# Fitting a nanobody to a barrier-to-autointegration factor-like protein

A protein surface that mixes exposed hydrocarbon with polar groups poses a chemical problem: a binder has to cover the greasy parts without stranding polar atoms away from water. The target here, a barrier-to-autointegration factor-like protein from Pancrustacea, offered such a surface, built mostly from helices.

Target sequence: MSSTSQKHRNFVAEPMGEKPVTELAGVGEVLGSRLESQGFDKASVVLGQFLVLKKNKELFQDWMKDVCGANTKQSSDCYQCLSDWCDEFL

Starting nanobody (VHH) sequence: QLQLVESGGGLVQAGGSLRLSCTASGSTDIMGWFRQGPGKEREFVAYIFLEIDYTYYADSVKGRFTISRDNAKNTLYLQMNSLKSEDTAVYYCAALSLSDGIHLVWGKGTRVTVSS

The two are predicted to dock like this:
Amino acid sequence: MSSTSQKHRNFVAEPMGEKPVTELAGVGEVLGSRLESQGFDKASVVLGQFLVLKKNKELFQDWMKDVCGANTKQSSDCYQCLSDWCDEFL
Amino acid sequence: QLQLVESGGGLVQAGGSLRLSCTASGSTDIMGWFRQGPGKEREFVAYIFLEIDYTYYADSVKGRFTISRDNAKNTLYLQMNSLKSEDTAVYYCAALSLSDGIHLVWGKGTRVTVSS
Repeated sequence: MSSTSQKHRNFVAEPMGEKPVTELAGVGEVLGSRLESQGFDKASVVLGQFLVLKKNKELFQDWMKDVCGANTKQSSDCYQCLSDWCDEFL
Repeated sequence: QLQLVESGGGLVQAGGSLRLSCTASGSTDIMGWFRQGPGKEREFVAYIFLEIDYTYYADSVKGRFTISRDNAKNTLYLQMNSLKSEDTAVYYCAALSLSDGIHLVWGKGTRVTVSS
């Protein structure tokens, strides 16, 4: 049995548009501020990074640790959120 | 429709340098390079997020390759220095437009061969 957060379900329910990066599962205010300071202020820009890494989970998690200090759970949640969004809309 | 045309591939000796170019036919938000070596899957090389001026490199090319863009020419460059035989591959330009379906668009590739 899998479980997902409400934040995850809300994000994957519709096109991401111009949603801020903090609407991604696993990305709260602290990680969001760090991502924004590097220019990753929208979820779509983080999606770009996800896609450029060809949805490779380990590479994406390494990048999140490097760019904003994400721990394994935070980056795994964000990865799964983006992966599920892509499955629905791409 | 967005089209990407790569150029600059060729034969070069190990330790040498080569500069690849990729010209886009329209607006892009994120551009980068991938490569596919013999018998391997296509792998990430480098990307630039144009508006935020953020670059990211695969570990295998850090310090040797530099990605850059000439906005006036709508052209992406990959400067490849200290080339090794394992850099032999077909190099593909890729681009993403955030306003146009959010799909990677690929060029046809340019071949780079590094001889020992």

Residues are numbered sequentially along each chain, not by an antibody scheme. All structures and binding outcomes described here were computed, and none was measured.

At the start, the binder's second loop (CDR2) and its flanks carried Y47, F49, I52, Y54 and Y56, which together met target G39, F40, V45, G48, Q49, V52 and W63. From the third loop (CDR3), binder L96 and I102 covered target L47, G48 and L51. Each candidate was made from, and compared with, the best design so far, called the working design.

## 1. Y54G

The binder with Y54G was predicted to be a weaker hit than the starting design. In CDR2, Y54 had rested against target F40 and hydrogen-bonded to target W63. Glycine could supply neither interaction and may also have loosened the loop, though the variant could not be placed reliably on the target.

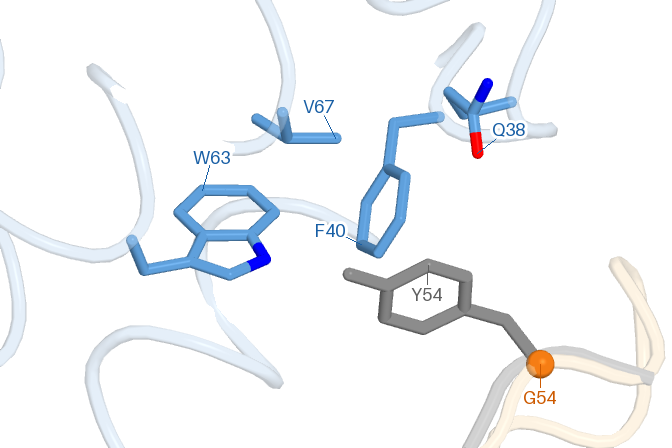
Y54G is laid onto the earlier design's pose, with the old side chain in gray, the new residue in orange and target Q38, F40, W63 and V67 in blue. In every panel, a dashed line is a polar contact in that particular model; the text goes by what most predictions agree on, which may be fewer bonds.

## 2. Y47T

The Y47T mutant looked like a large improvement in predicted binding. At the base of CDR2, threonine kept the tyrosine's contact with target V52, and binder L96 now reached that valine too. A small, branched side chain probably let the surfaces settle together where a ring had crowded them. Y47T was carried forward.

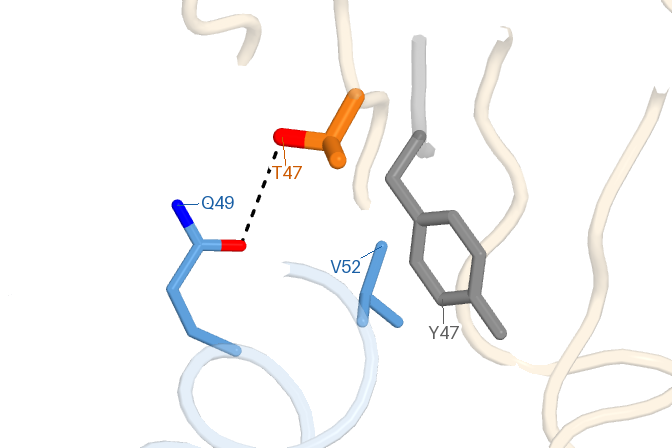
Y47T is shown beside target Q49 and V52.

## 3. F49Y

According to the prediction, the F49Y variant bound the target better than the working design. This CDR2 ring stayed against target F40 and V45, traded target Q49 for G48, and gained a hydrogen bond to the V45 backbone. Elsewhere, binder L104 reached target K54, while binder F34 and L96 lost target V52. The hydroxyl plausibly added a polar anchor to an existing hydrophobic fit, and the substitution was kept.

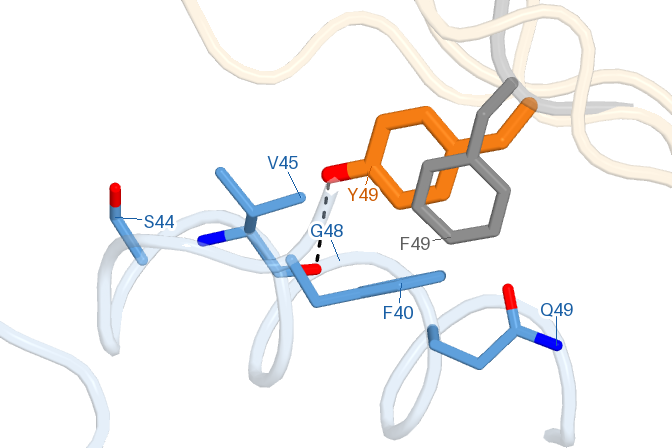
F49Y is shown with target F40, V45, G48 and Q49.

## 4. L104F

Once L104F was in the sequence, predicted affinity was higher. Near the end of CDR3, phenylalanine met the same target residues as leucine, V52 and K54, and binder L96 regained target V52. The broader ring may have covered the valine and the lysine's hydrocarbon stem more fully. The working design became Y47T/F49Y/L104F.

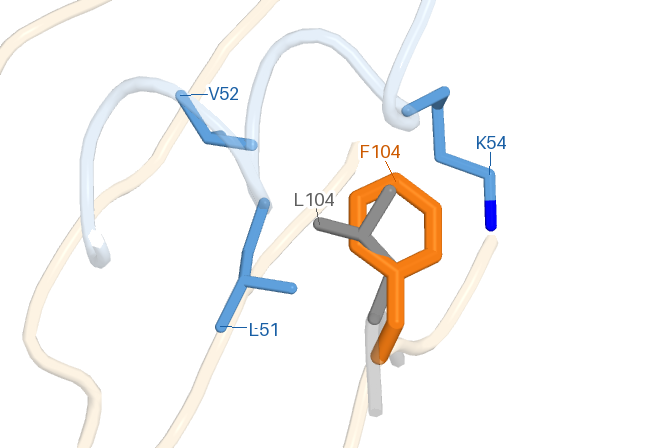
L104F appears next to target L51, V52 and K54.

## 5. T47Y

Introducing T47Y into the binder sharply lowered its predicted affinity. Threonine had only grazed target Q49 and V52, whereas tyrosine lay against both and hydrogen-bonded to Q49. Binder Y56 also gained a hydrogen bond to target D66. However, binder Y49 lost target G48 and Q49, and binder F44 lost target L59. The restored ring apparently made its contacts at its neighbors' expense, so threonine stayed.

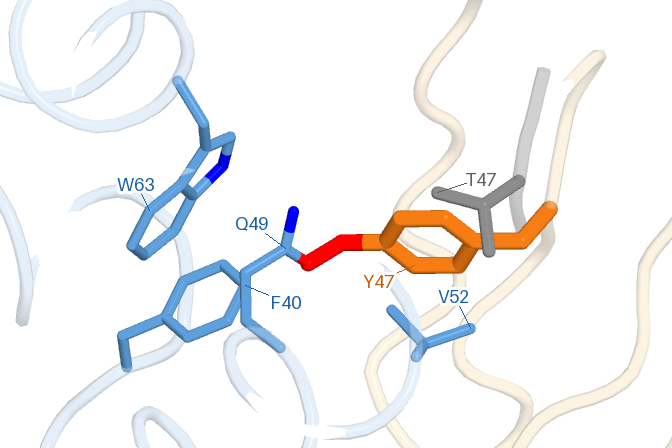
T47Y is drawn with target F40, Q49, V52 and W63.

## 6. Y56K

Here is what Y56K did to this binder: it greatly lowered the computed affinity. At the far end of CDR2, Y56 had leaned on target W63 and D66 and hydrogen-bonded to the W63 backbone. Lysine might seem suited to the nearby acidic residues, but no dependable binding arrangement emerged. A flexible, charged chain was probably a poor replacement for a flat ring.

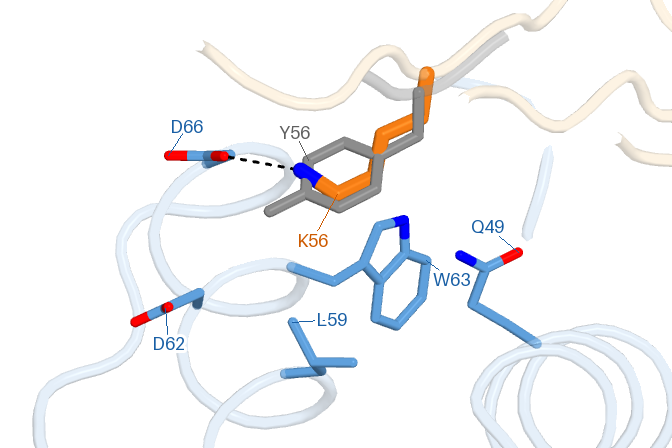
Y56K is shown near target D62, W63 and D66.

## 7. F104Q

The binder with F104Q was modelled as a much weaker hit than the working design. Phenylalanine had covered target V52 and K54, but glutamine merely brushed them and target L51. Binder Y49 also lost target G48. The patch seemed to need a nonpolar surface that an amide could not provide.

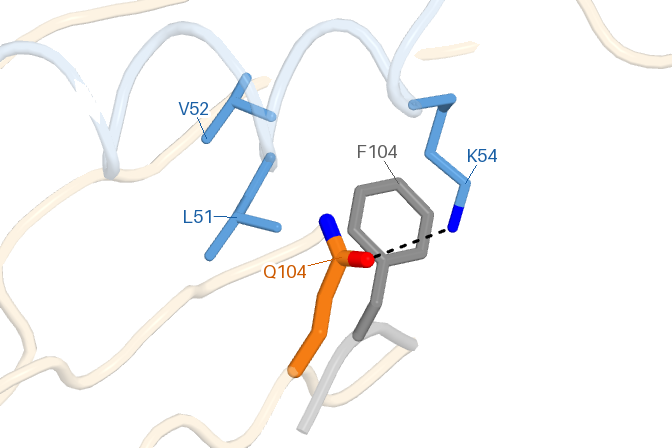
F104Q appears alongside target L51, V52 and K54.

## 8. Y56G/L98Y/F104L

The Y56G/L98Y/F104L mutant looked like a long step backward in the prediction. It removed the ring facing target W63, enlarged a CDR3 residue that had skimmed target G48 and L51, and reversed the earlier gain at binder position 104. With three substitutions and no trustworthy model of the complex, the loss could not be divided among them.

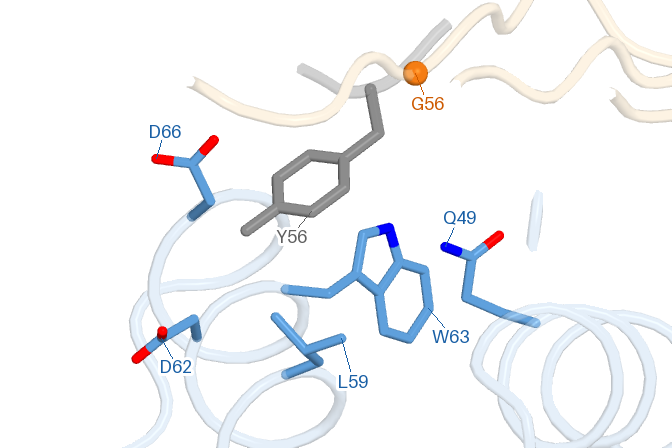
Y56G is shown with target L59, D62, W63 and D66.

## 9. Y49L

According to the prediction, the Y49L variant bound far worse than the working design. Leucine retained target F40 and Q49 but gave up target V45, G48 and the backbone hydrogen bond. Binder D59 also came close to target D66, bringing two negative charges together. Hydrophobicity alone appeared insufficient at this position.

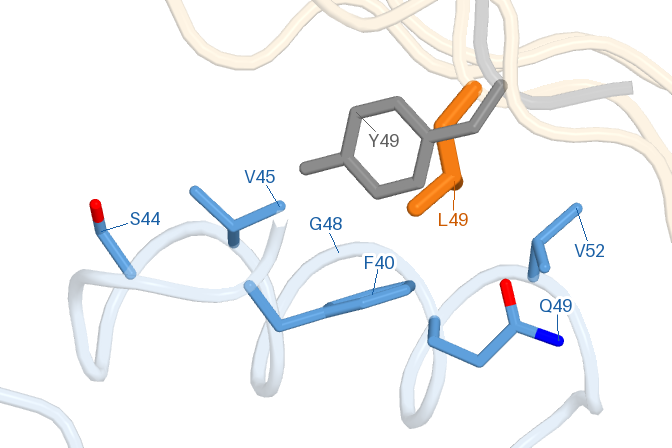
Y49L is drawn among target F40, V45, G48 and Q49.

## 10. Y49I/Y56K/L98F

Once Y49I/Y56K/L98F was in the sequence, expected affinity was far lower. Both replaced tyrosines had hydrogen-bonded to the target backbone, at V45 and W63, while binder L98 had made only glancing contact. The variant's placement was uncertain. Y56K had been damaging alone and might have sufficed here, so little could be learned about L98F.

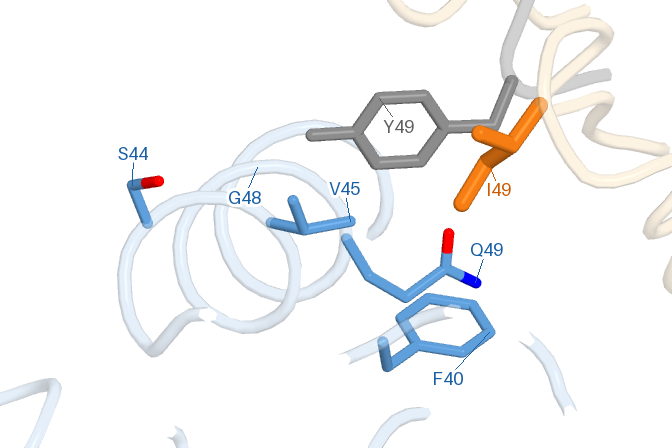
Y49I is shown beside target F40, V45, G48 and Q49.

## 11. F104Y

Introducing F104Y steeply lowered the binder's modelled affinity. Tyrosine kept target K54, met target L51 and hydrogen-bonded to its backbone, but left target V52. Binder L96 lost that valine as well, and binder Y49 lost target G48. The new hydrogen bond apparently could not repay the lost hydrophobic cover, although the same added hydroxyl had helped at binder position 49.

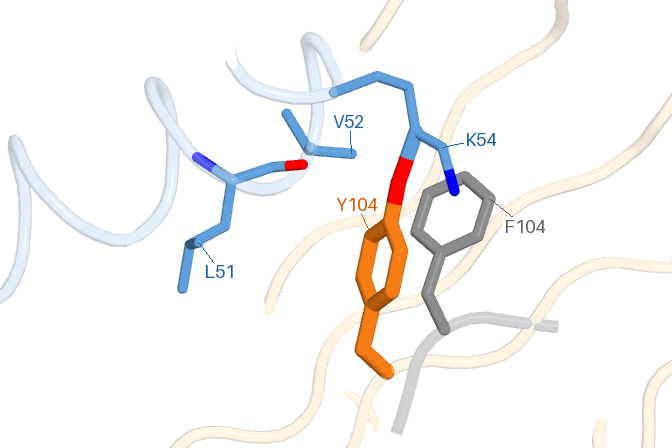
F104Y is pictured with target L51, V52 and K54.

## 12. I30V/T47Y/Y49W

Here is what I30V/T47Y/Y49W did: it cut predicted affinity severely. In the binder's first loop, shortening I30 to valine kept target V52 but lost target G48. Binder Y47 and W49 both hydrogen-bonded to target Q49, while the bond to the target V45 backbone disappeared. Two bulky rings may have crowded one spot, though T47Y had already caused a large loss alone.

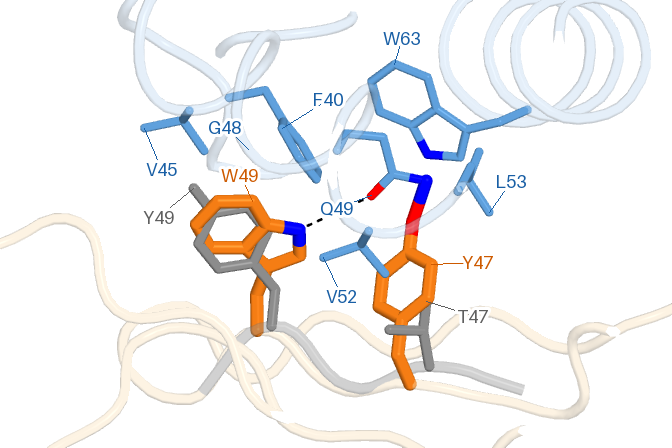
Y49W and T47Y are shown with target F40, V45, Q49 and V52.

## 13. Y49W

The binder with Y49W alone was predicted to be a weaker hit than the working design. Tryptophan preserved contact with target F40, V45, G48 and Q49, but hydrogen-bonded to Q49 in place of the V45 backbone. Binder D59 also approached the like-charged target D62. Keeping both a ring and a hydrogen-bond donor may explain why it cost less than leucine.

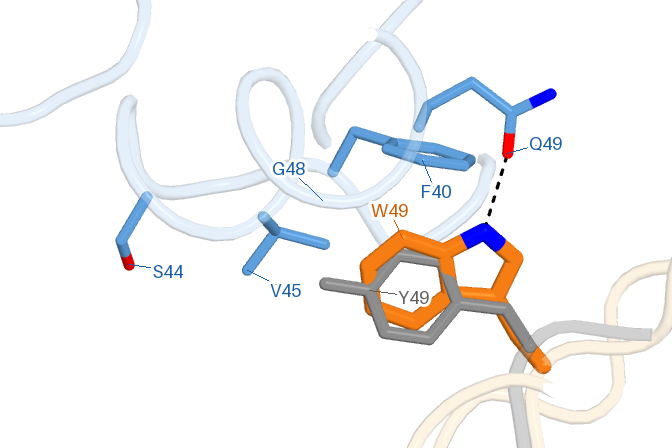
Y49W appears near target F40, V45, G48 and Q49.

## 14. Y49F

The Y49F mutant looked like a major step backward in computed binding. Phenylalanine touched the same target residues, F40, V45, G48 and Q49, and only the hydrogen bond to the V45 backbone vanished. This was the cleanest evidence that the hydroxyl itself mattered.

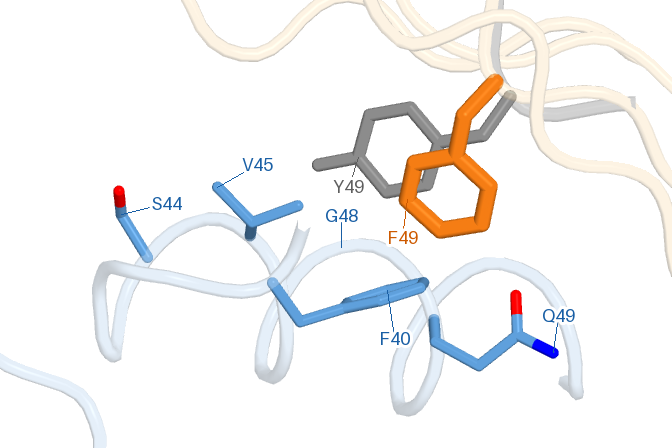
Y49F is drawn beside target F40, V45, G48 and Q49.

## 15. Y49I

According to the prediction, the Y49I variant bound much worse than the working design. Isoleucine reached target F40, V45 and Q49 but lost target G48 and the backbone hydrogen bond. As with leucine, the likely problem was a shorter side chain with no donor. Binder Y49 was retained.

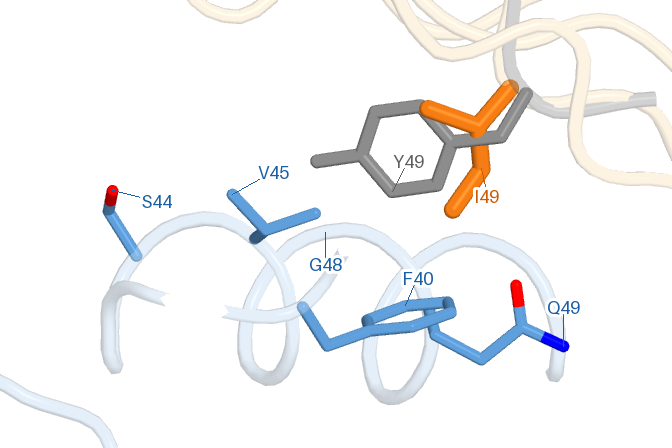
Y49I is pictured among target F40, S44, V45, G48 and Q49.

## 16. I52Y/Y56F/L96M

Once I52Y/Y56F/L96M was in the sequence, predicted affinity was higher. In CDR2, Y52 kept target G39 and exchanged target F40 for Q38. Binder F56 gave up the hydrogen bond to the target W63 backbone, but added target L53 and D62 to its contacts with W63 and D66. In CDR3, M96 covered target G48, L51 and V52, as leucine had.

The neighbors adjusted too. Binder T47 gained a hydrogen bond to target Q49, which binder I30 now also touched. Binder Y49 left target G48 and Q49 and moved its backbone hydrogen bond from target V45 to G39. No single substitution could be credited, and all three entered the working design.

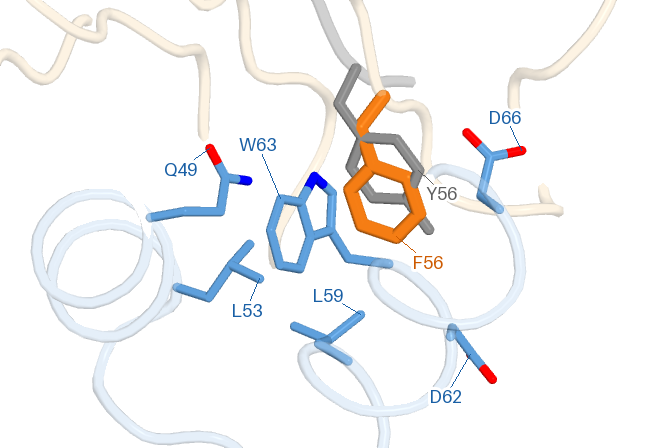
Y56F is shown with target L53, D62, W63 and D66.

## 17. F56M

Introducing F56M into the binder greatly lowered its expected affinity. Phenylalanine had spanned target L53, D62, W63 and D66, whereas the methionine variant yielded no convincing complex. Methionine is nonpolar but narrow and flexible, which suggested that the ring's shape mattered here.

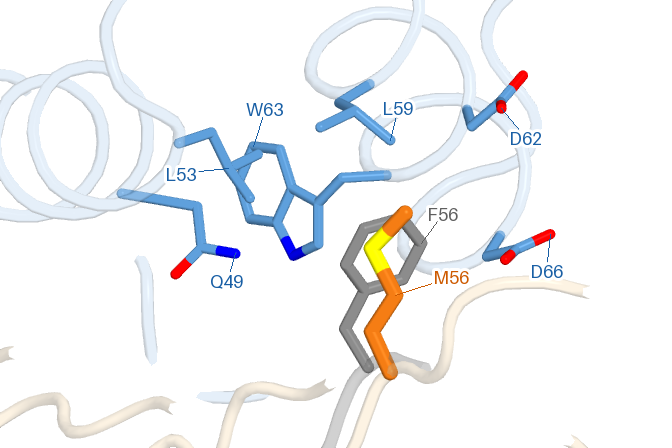
F56M appears beside target L53, D62, W63 and D66.

## 18. I30L/T47Y/F56Y

Here is what I30L/T47Y/F56Y did to this binder: it lowered modelled affinity by a wide margin. Binder I30 and T47 had both engaged target Q49 and V52, and binder F56 had covered the patch around target W63. The new arrangement was too uncertain to interpret. T47Y was a reasonable suspect given its earlier showing, but its effect was not isolated here.

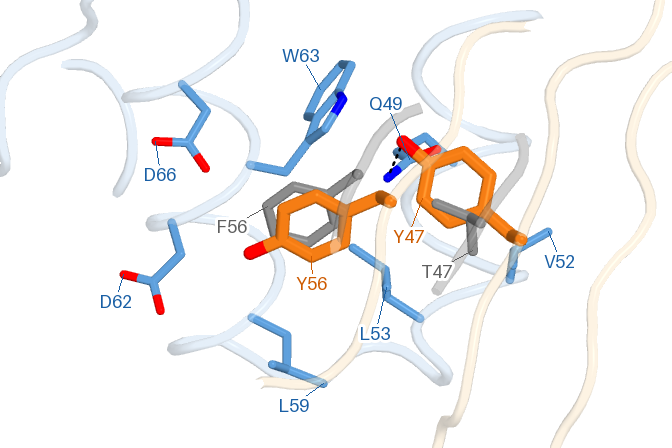
F56Y and T47Y are drawn with target Q49, V52, L53, W63 and D66.

## The final design

The best design overall was candidate 16, carrying Y47T/F49Y/I52Y/Y56F/L96M/L104F. It was predicted to bind far better than the starting nanobody, and its interface was modelled with confidence.

Final sequence: QLQLVESGGGLVQAGGSLRLSCTASGSTDIMGWFRQGPGKEREFVATIYLEYDYTFYADSVKGRFTISRDNAKNTLYLQMNSLKSEDTAVYYCAAMSLSDGIHFVWGKGTRVTVSS

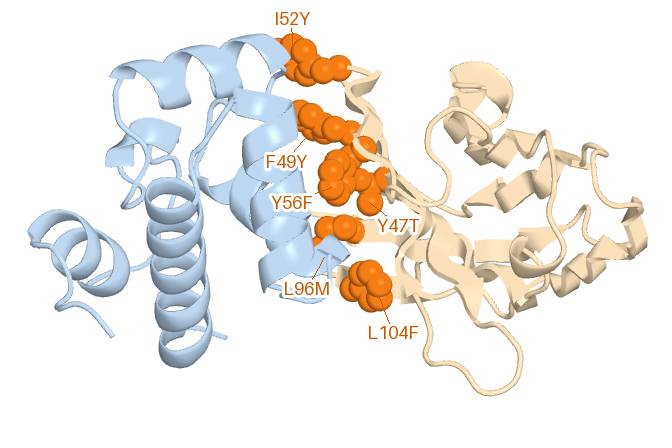
The whole final complex is shown with the target in pale blue, the binder in pale orange and the side chains that differ from the start as orange spheres.

## What this target wanted from a binder

The predictions favored nonpolar cover over target G48, L51 and V52, supplied by binder I30, M96, L98, I102 and F104. At binder position 104, facing target V52 and K54, phenylalanine outperformed leucine, while glutamine and tyrosine fared badly.

In and around CDR2, the predictions favored a small threonine over tyrosine at binder position 47. At binder position 49 they favored tyrosine, with its ring against target F40 and V45 and its hydroxyl reaching the backbone. Tryptophan was poorer there, and phenylalanine, leucine and isoleucine were much poorer. Binder position 54 did better with tyrosine than glycine, and position 56 called for an aromatic ring against target W63. Binder Y52, F56 and M96 were supported as an improvement only as a set.

The predictions argued against replacing these rings with glycine or flexible chains, and against adding lysine merely because acidic residues lay nearby. They tended to reward a new hydrogen bond when it left the main hydrophobic fit intact, and to penalize one that came at the cost of that fit.